Improving an antibody Fv against the OCT domain of Obg

The target was the OCT domain of the GTPase Obg from Malacoplasma penetrans: KVEKEQEDIVTYEKDENRIWVVSSKRIAYWFNRIPFNTDENVTRFMQKIKMDEIEQTLKDKGAKIGDSFRIQDVMFEIN

The starting Fv, with heavy (H:) and light (L:) chains each numbered sequentially, was: VH: QVQLVQSGAEVKKPGASVKVSCKASGYTFTSYYMHWVRQAPGQGLEWMGYIYPSSGYTKYNEKFKGKATMTSDTSASTAYMELSSLRSDDTAVYYCAREGRYENDLAYWGQGTTVTVSS VL: DIVMTQSPSTLSASVGDRVTITCKASQSVLGDLAWYQQKPGKAPKLLISDVSSLQSGVPSRFSGSGSGTEFTLTISSLQPDDFATYFCQQYFNTPYTFGQGTKLEIK

The two are predicted to dock like this:
């Protein structure tokens, strides 16, 4: 093997309040590096983690537009 | 060692379709987004879109919606791009390119596939 | 779409010269800017990501700087191997877009 195995799987799990929790190594990486203090930074974060794919995956799992989901301790709404 | 090997050059007539392949090796194919980039003769580079092989999710540059269709075969570690209803202005070199580890820049490139559309 | 404009379109320089290529974005791309080198008949090669981060194996004579909307690629002492076309690219927001390219000709 020339390259270390890069298992970065996006996981989708419900917490005790039935809220979807979305996590991956990539999401954690950017969550810890981009402050959520401007619209530009939020846009950057969403692009880095491929938020539109996350939202589509949640819809495919039965979520509806307007439902909440969580990344770490921050709540988001599905668009 | 990451390597992207594309299918060979194609000559097509207007109205035909073409499907370009990009076989990946040296990394976990399903863990990285694969992009497609076009370069018309003597021109710059145009981003066409990307696919995530694990899910099949695609995102297209609006300019290429309806023209390009990106797919992948995870069992063959191969990404594909099909161009439909070819016109002479689709003549270009088409590249596949893999994202970096966490960044959206294009760290690794295939050698390119020349598609020539002429009567 | 974010338009990336490079200048100059063509640049002639001698071995040993310091060369600067400029890339201007039509709106802020923060730090999501890369530079690529492309030699005739070859695929582009990523040189610099995140404005200033040199890729592995890229000679230290290459450097990048800038922020927001204006960025530069500098080659501190031009070598014969640096004959190529250079592209900047933003990856802040889709569609990702490239500059039109700068052809560097070495005398």
């Amino acid at each position: 093997k020339v390259e270390k195995e890069q298992e970065d799987i996006v996981t989708y799990e419900k917490d005790e309040n039935r809220i979807w929790v979305v996590s991956s190594k990539r999401i954690a990486y950017w969550f810890n590096r981009i402050p959520f203090n401007t619209d530009e930074n939020v846009t950057r974060f969403m692009q880095k983690i491929k938020m539109d794919e996350i939202e589509q995956t949640l819809k495919d799992k039965g979520a509806k537009i307007g439902d909440s989901f969580r990344i770490q301790d921050v709540m988001f709404e599905i668009n | 060692q990451v390597q992207l090997v594309q299918s060979g050059a194609e000559v097509k007539k207007p109205g035909a379709s073409v499907k370009v392949s990009c076989k990946a090796s040296g990394y976990t194919f399903t863990s990285y987004y694969m992009h497609w980039v076009r370069q018309a003769p003597g021109q710059g580079l145009e981003w066409m879109g990307y696919i995530y092989p694990s899910s099949g999710y695609t995102k297209y540059n609006e300019k290429f919606k309806g023209k390009a269709t990106m797919t992948s075969d995870t069992s063959a570690s191969t990404a594909y791009m099909e161009l439909s209803s070819l016109r002479s202005d689709d003549t270009a070199v088409y590249y596949c390119a893999r994202e970096g580890r966490y960044e959206n820049d294009l760290a690794y490139w295939g050698q390119g596939t020349t598609v020539t559309v002429s009567s | 779409d974010i338009v990336m404009t490079q200048s100059p379109s063509t640049l002639s320089a001698s071995v040993g010269d310091r060369v600067t290529i400029t890339c201007k974005a039509s709106q802020s791309v923060l730090g999501d800017l890369a530079w690529y080198q492309q030699k005739p008949g070859k695929a582009p090669k990523l040189l610099i990501s995140d404005v200033s981060s040199l890729q592995s194996g890229v000679p230290s004579r290459f450097s990048g700087s800038g922020s927001g909307t204006e960025f530069t690629l500098t080659i501190s002492s031009l070598q014969p191997d640096d004959f190529a076309t250079y592209f900047c690219q933003q990856y802040f927001n889709t569609p990702y877009t490239f500059g039109q390219g700068t052809k560097l000709e070495i005398k």

All structures and binding changes here came from computational predictions, not measurements.

The first candidate combined H:Y102T and L:F92Q. H:Tyr102 had rested against target Arg26 and Tyr29, its backbone hydrogen bonding to Arg26 and Trp30, while L:Phe92 covered target Thr43 and Arg44. Under these replacements, predicted affinity dropped sharply. No reliable binding mode emerged, which suggested that at least one ring mattered.

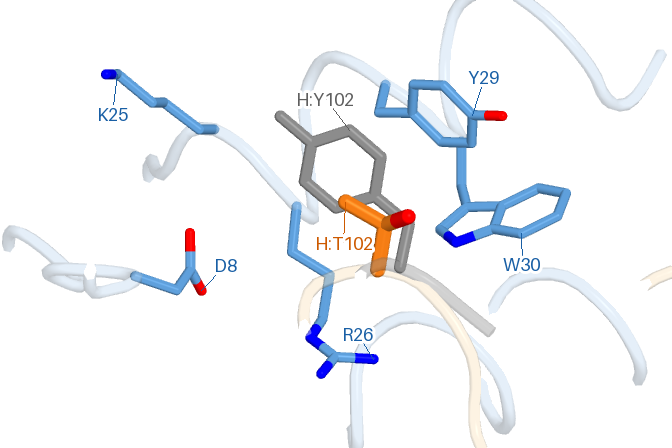
H:Y102T is shown with the old side chain gray, the new one orange, and target residues including Arg26, Tyr29 and Trp30 blue. Here and below, any dashes link polar atoms that lie close in one sampled model; the discussion ignores those that don't recur across predictions.

H:E103D shortened a glutamate that touched target Trp30 and formed a salt bridge with Lys48. Versus the current lead, still the starting design, it was predicted to be an equally good binder and was not kept. Aspartate preserved both interactions, so either acid apparently sufficed.

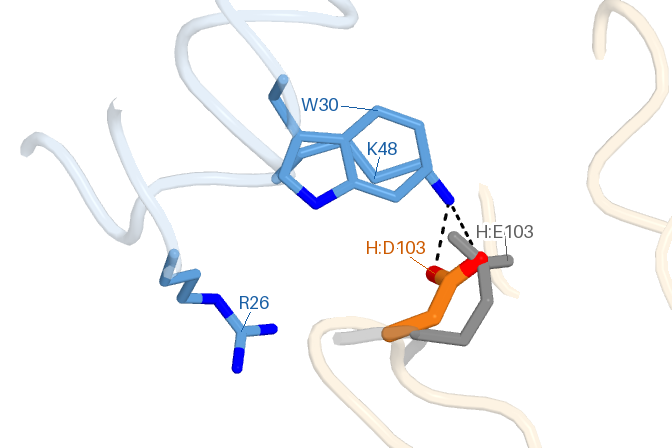
H:E103D is shown with target Arg26, Trp30 and Lys48.

H:E99L replaced a glutamate that bridged target Arg26 and Lys50. The computed binding outlook was strongly negative. The complex could not be placed confidently, probably because leucine left two positive charges without their shared partner.

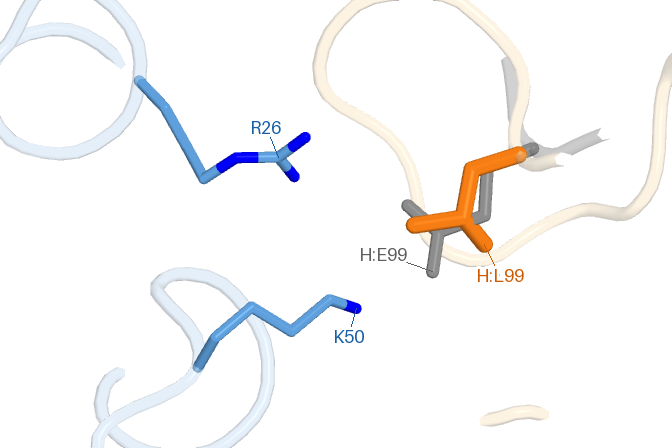
H:E99L is shown with target Arg26 and Lys50.

Next came H:N104Y with L:D32Y. H:Asn104 had hydrogen bonded to target Arg26, Lys50 and the Gln47 backbone, and L:Asp32 had formed salt bridges with target Arg44 and Lys48. Swapping in both tyrosines was predicted to leave a much weaker binder. There was no dependable structure to inspect, but bulky rings plausibly disrupted one or both polar networks.

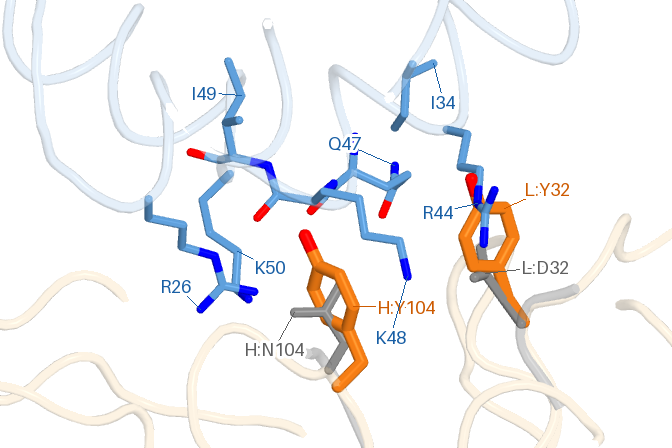
H:N104Y and L:D32Y are overlaid on the earlier pose, with target Arg26, Arg44, Gln47, Lys48 and Lys50.

H:Y102S and L:F92L changed the rings lying against target Arg26 and Tyr29, and against Thr43 and Arg44, respectively. Relative to the current lead, this candidate was expected to bind far worse. Its placement was uncertain. Lost aromatic packing was a likely cause, though the pairing hid each replacement's share.

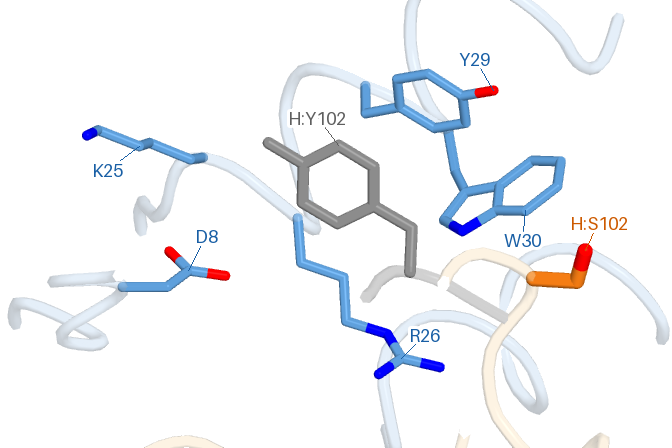
H:Y102S is overlaid on the earlier pose, with target Arg26, Tyr29 and Trp30.

L:Y91E put an acid where tyrosine had only grazed target Lys48. Modelled binding was greatly diminished by it. No trustworthy complex resulted, and so faint a contact did not explain the loss. The tyrosine may have supported the antibody's own loops.

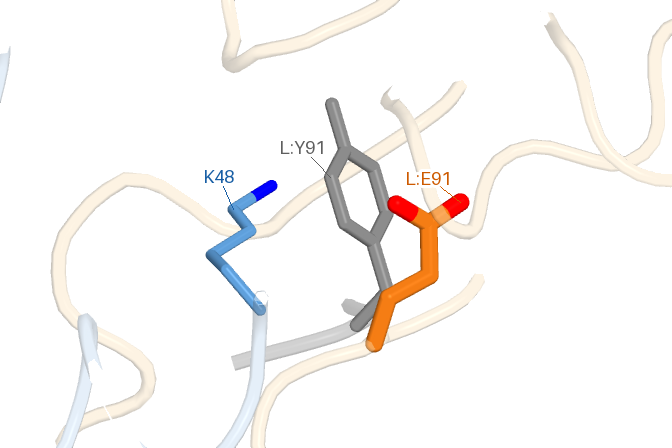
L:Y91E is shown with target Lys48.

L:N93K replaced an asparagine that lay against target Gln47 and hydrogen bonded to it. With this replacement, predicted affinity moved upward, and the candidate became the current lead. Lysine kept the packing and lost the hydrogen bond, while the backbone of L:Thr94 gained one to target Gln47. The loop may have settled more favorably against that helix, since no new salt bridge accounted for the gain.

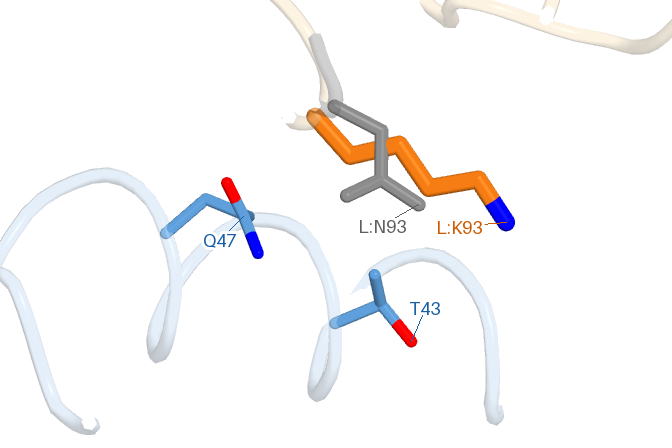
L:N93K is shown with target Thr43 and Gln47.

H:Y32F and L:D32S removed a tyrosine's hydrogen bond to target Glu5 and the acid paired with target Arg44 and Lys48. Versus the current lead, this was predicted to be much the weaker binder. H:Phe32 still touched target Glu5, but L:Ser32 managed only a hydrogen bond to target Lys48, and several CDR-H2 contacts disappeared. Losing two salt bridges seemed the likeliest cost, although neither replacement was tested alone.

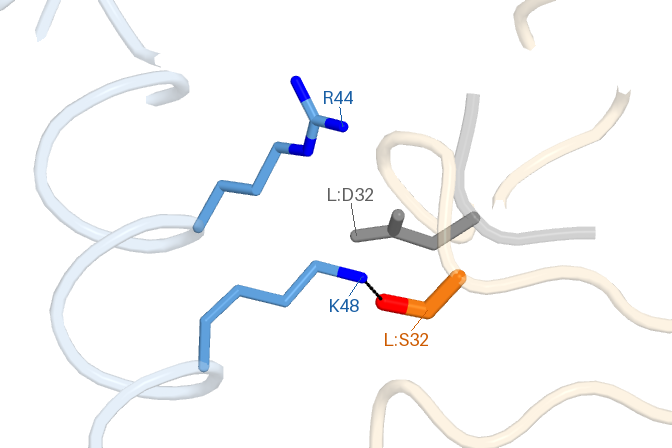
L:D32S is shown with target Arg44 and Lys48.

H:N104W enlarged the asparagine that hydrogen bonded to target Arg26 and Lys50. The predicted effect on binding was strongly negative. No convincing pose was found. As the earlier tyrosine had hinted, this site probably needed a small polar group and had no room for a ring.

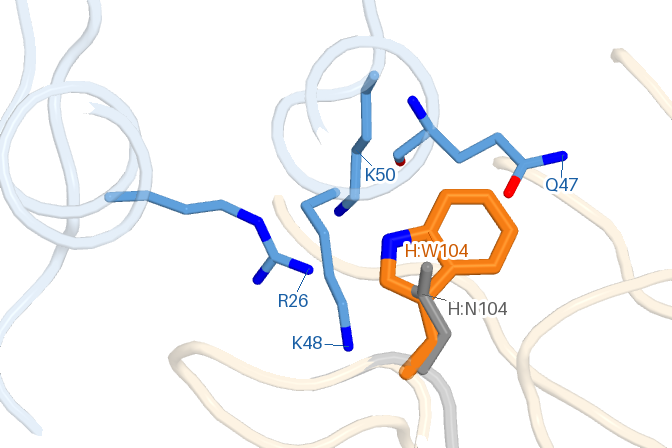
H:N104W is shown with target Arg26, Gln47, Lys48 and Lys50.

H:G26K added a side chain where glycine had no consistent target contact. Swapping it in left an equally good binder in the prediction, so it was not carried forward. The lysine merely brushed target Val2 and was presumably too peripheral to matter.

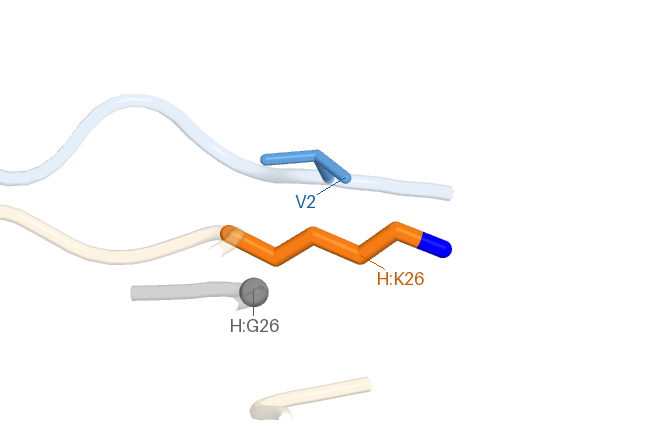
H:G26K is shown with target Val2.

H:S31P and H:S54R changed two serines that skimmed target Glu7, with H:Ser31 also near target Asp8. Relative to the current lead, the pair was predicted to bind worse. Proline leaned on target Glu7 and arginine formed a salt bridge with it, but hydrogen bonds from H:Tyr33 to target Glu53 and from L:Thr94 to target Gln47 were lost. Gains on the target's loop apparently did not repay losses on its helices.

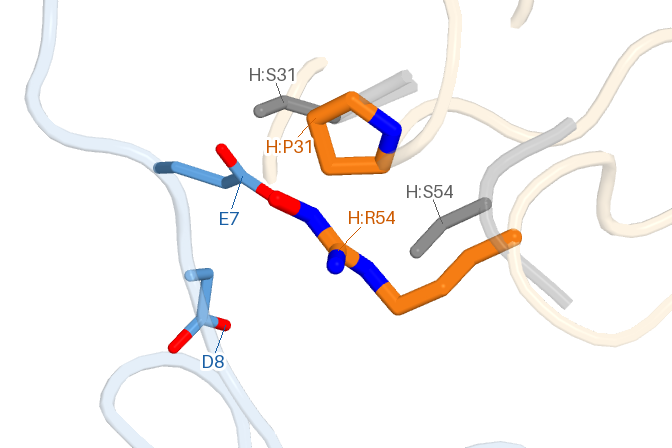
H:S31P and H:S54R are shown with target Glu7 and Asp8.

L:F92L was then examined alone, replacing a ring that spanned target Glu40, Thr43 and Arg44 in the current lead. Computed binding was diminished by it. Leucine reached only Arg44, and neighboring L:Lys93 and L:Thr94 lost their hold on target Gln47. The ring's breadth seemed to matter, and the larger drop with the earlier pair suggested that H:Y102S had added damage of its own.

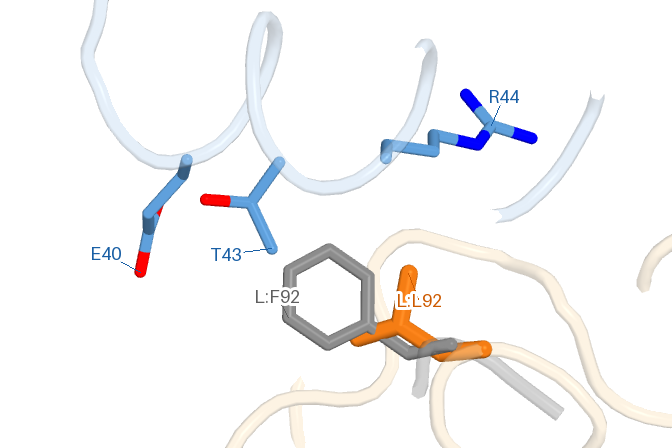
L:F92L is shown with target Glu40, Thr43 and Arg44.

H:S54G and L:L30F altered a serine at the edge of target Glu7 and a leucine resting on target Glu40 and Arg44. Under this pair, predicted affinity moved downward. Glycine made no lasting contact, phenylalanine reached the same partners as leucine, and L:Asp32 lost its packing against target Arg44. Crowding there or a looser heavy-chain loop could have been responsible.

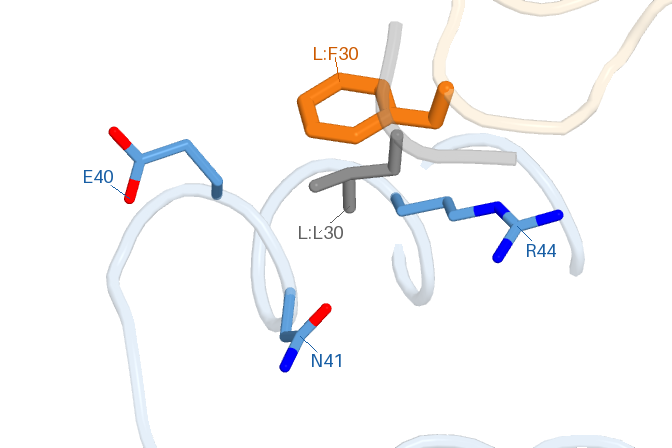
L:L30F is shown with target Glu40, Asn41 and Arg44.

H:Y102E came with L:G31Y. H:Tyr102 lay across target Lys25, Arg26 and Tyr29, whereas L:Gly31 scarcely reached target Arg44. Versus the current lead, this candidate was modelled as a far weaker binder. H:Glu102 kept the backbone hydrogen bonds and touched target Tyr29 and Trp30, but no longer packed against Lys25 or Arg26, and L:Tyr31 remained marginal. An acid seemed a poor substitute for the ring, even beside basic residues.

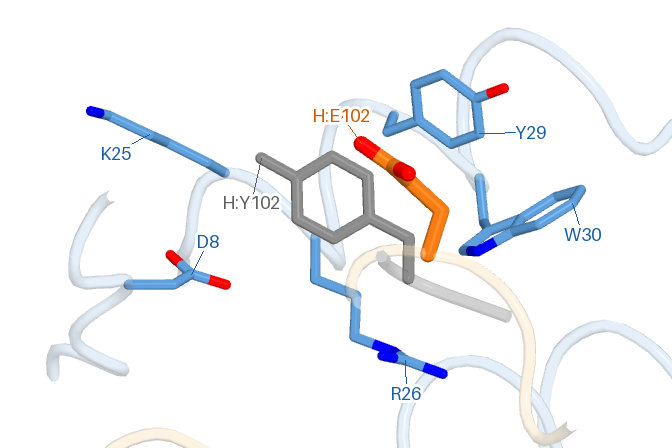
H:Y102E is shown with target Lys25, Arg26, Tyr29 and Trp30.

H:Y32R and H:Y102H replaced the tyrosine bonded to target Glu5 and the one covering target Lys25, Arg26 and Tyr29. The computed binding outlook was very unfavorable. No reliable arrangement emerged. Histidine may have been too small or polar, though the arginine could also have contributed.

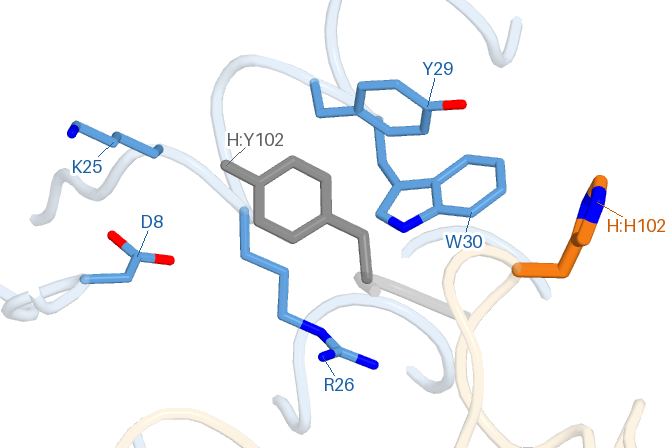
H:Y102H is overlaid on the earlier pose, with target Lys25, Arg26 and Tyr29.

H:Y33H was paired with H:R101Y. H:Tyr33 had touched target Lys50 and hydrogen bonded to Glu53, and H:Arg101 formed a salt bridge with target Glu5 in the current lead. Swapping in both gave a stronger predicted binder, which became the current lead. H:His33 kept both interactions and added packing against target Glu53. H:Tyr101 lay against target Gln6, Asp8 and Arg26, hydrogen bonding to Gln6 and, through its backbone, to Arg26. CDR-H1 also gained contacts along target residues 6 to 8. This wider grip plausibly outweighed the lost salt bridges, including that from H:Glu99 to target Arg26, but the credit belonged to the pair.

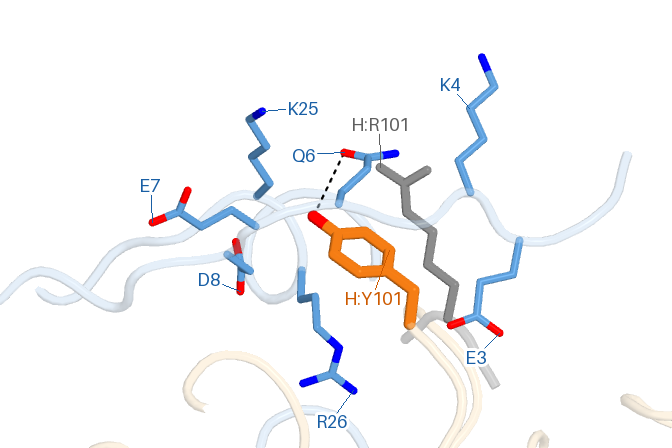
H:R101Y is shown with target Gln6, Glu7, Asp8 and Arg26.

H:Y32K and H:E103D changed a tyrosine now bonded to the backbone of target Gln6 and the glutamate contacting target Trp30 and Lys48. Relative to the current lead, this candidate was predicted to bind better, and both replacements were kept. H:Lys32 formed a salt bridge with target Asp8, H:Asp103 retained its partners with added packing against target Lys48, and H:Glu99 regained target Arg26. Since H:E103D alone had been neutral, the lysine was the likelier contributor, although that comparison came from a different background.

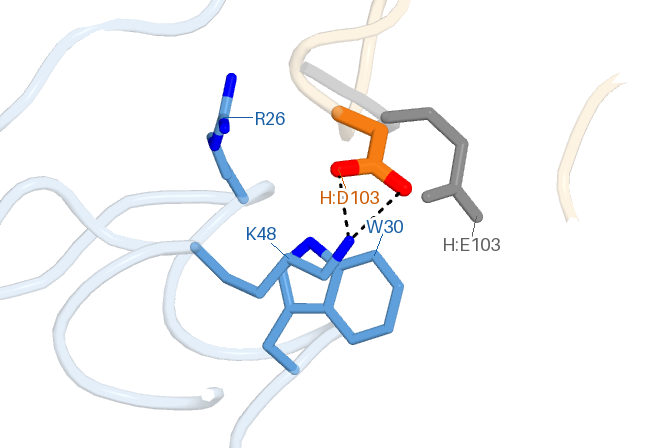
H:E103D is shown beside target Arg26, Trp30 and Lys48.

That candidate was the best overall, with far better predicted binding than the start. It carried L:N93K, H:Y33H, H:R101Y, H:Y32K and H:E103D: VH: QVQLVQSGAEVKKPGASVKVSCKASGYTFTSKHMHWVRQAPGQGLEWMGYIYPSSGYTKYNEKFKGKATMTSDTSASTAYMELSSLRSDDTAVYYCAREGYYDNDLAYWGQGTTVTVSS VL: DIVMTQSPSTLSASVGDRVTITCKASQSVLGDLAWYQQKPGKAPKLLISDVSSLQSGVPSRFSGSGSGTEFTLTISSLQPDDFATYFCQQYFKTPYTFGQGTKLEIK

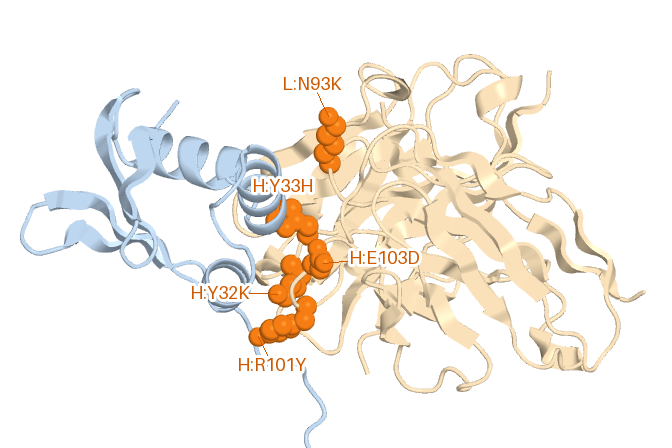
The whole final complex is shown with the target pale blue, the binder pale orange, and side chains that differ from the start as orange spheres.

The predictions favored a binder that met the target's basic residues with acids: H:Glu99 for Arg26 and Lys50, either acid at H:103 for Lys48, and L:Asp32 for Arg44 and Lys48. They also favored a small polar residue at H:104 and broad rings at H:102 and L:92 lying against the helices, though H:102 and L:32 were only ever changed in pairs. Gains came with lysine at L:93 beside target Gln47, histidine at H:33 beside target Lys50 and Glu53, and tyrosine at H:101 and lysine at H:32 along the target's acidic N-terminal loop. The predictions argued against neutralizing the central acids, putting bulk at H:104, shrinking the two packing rings or making L:Tyr91 acidic. An added salt bridge was not enough to improve predicted binding when established contacts were lost along with it.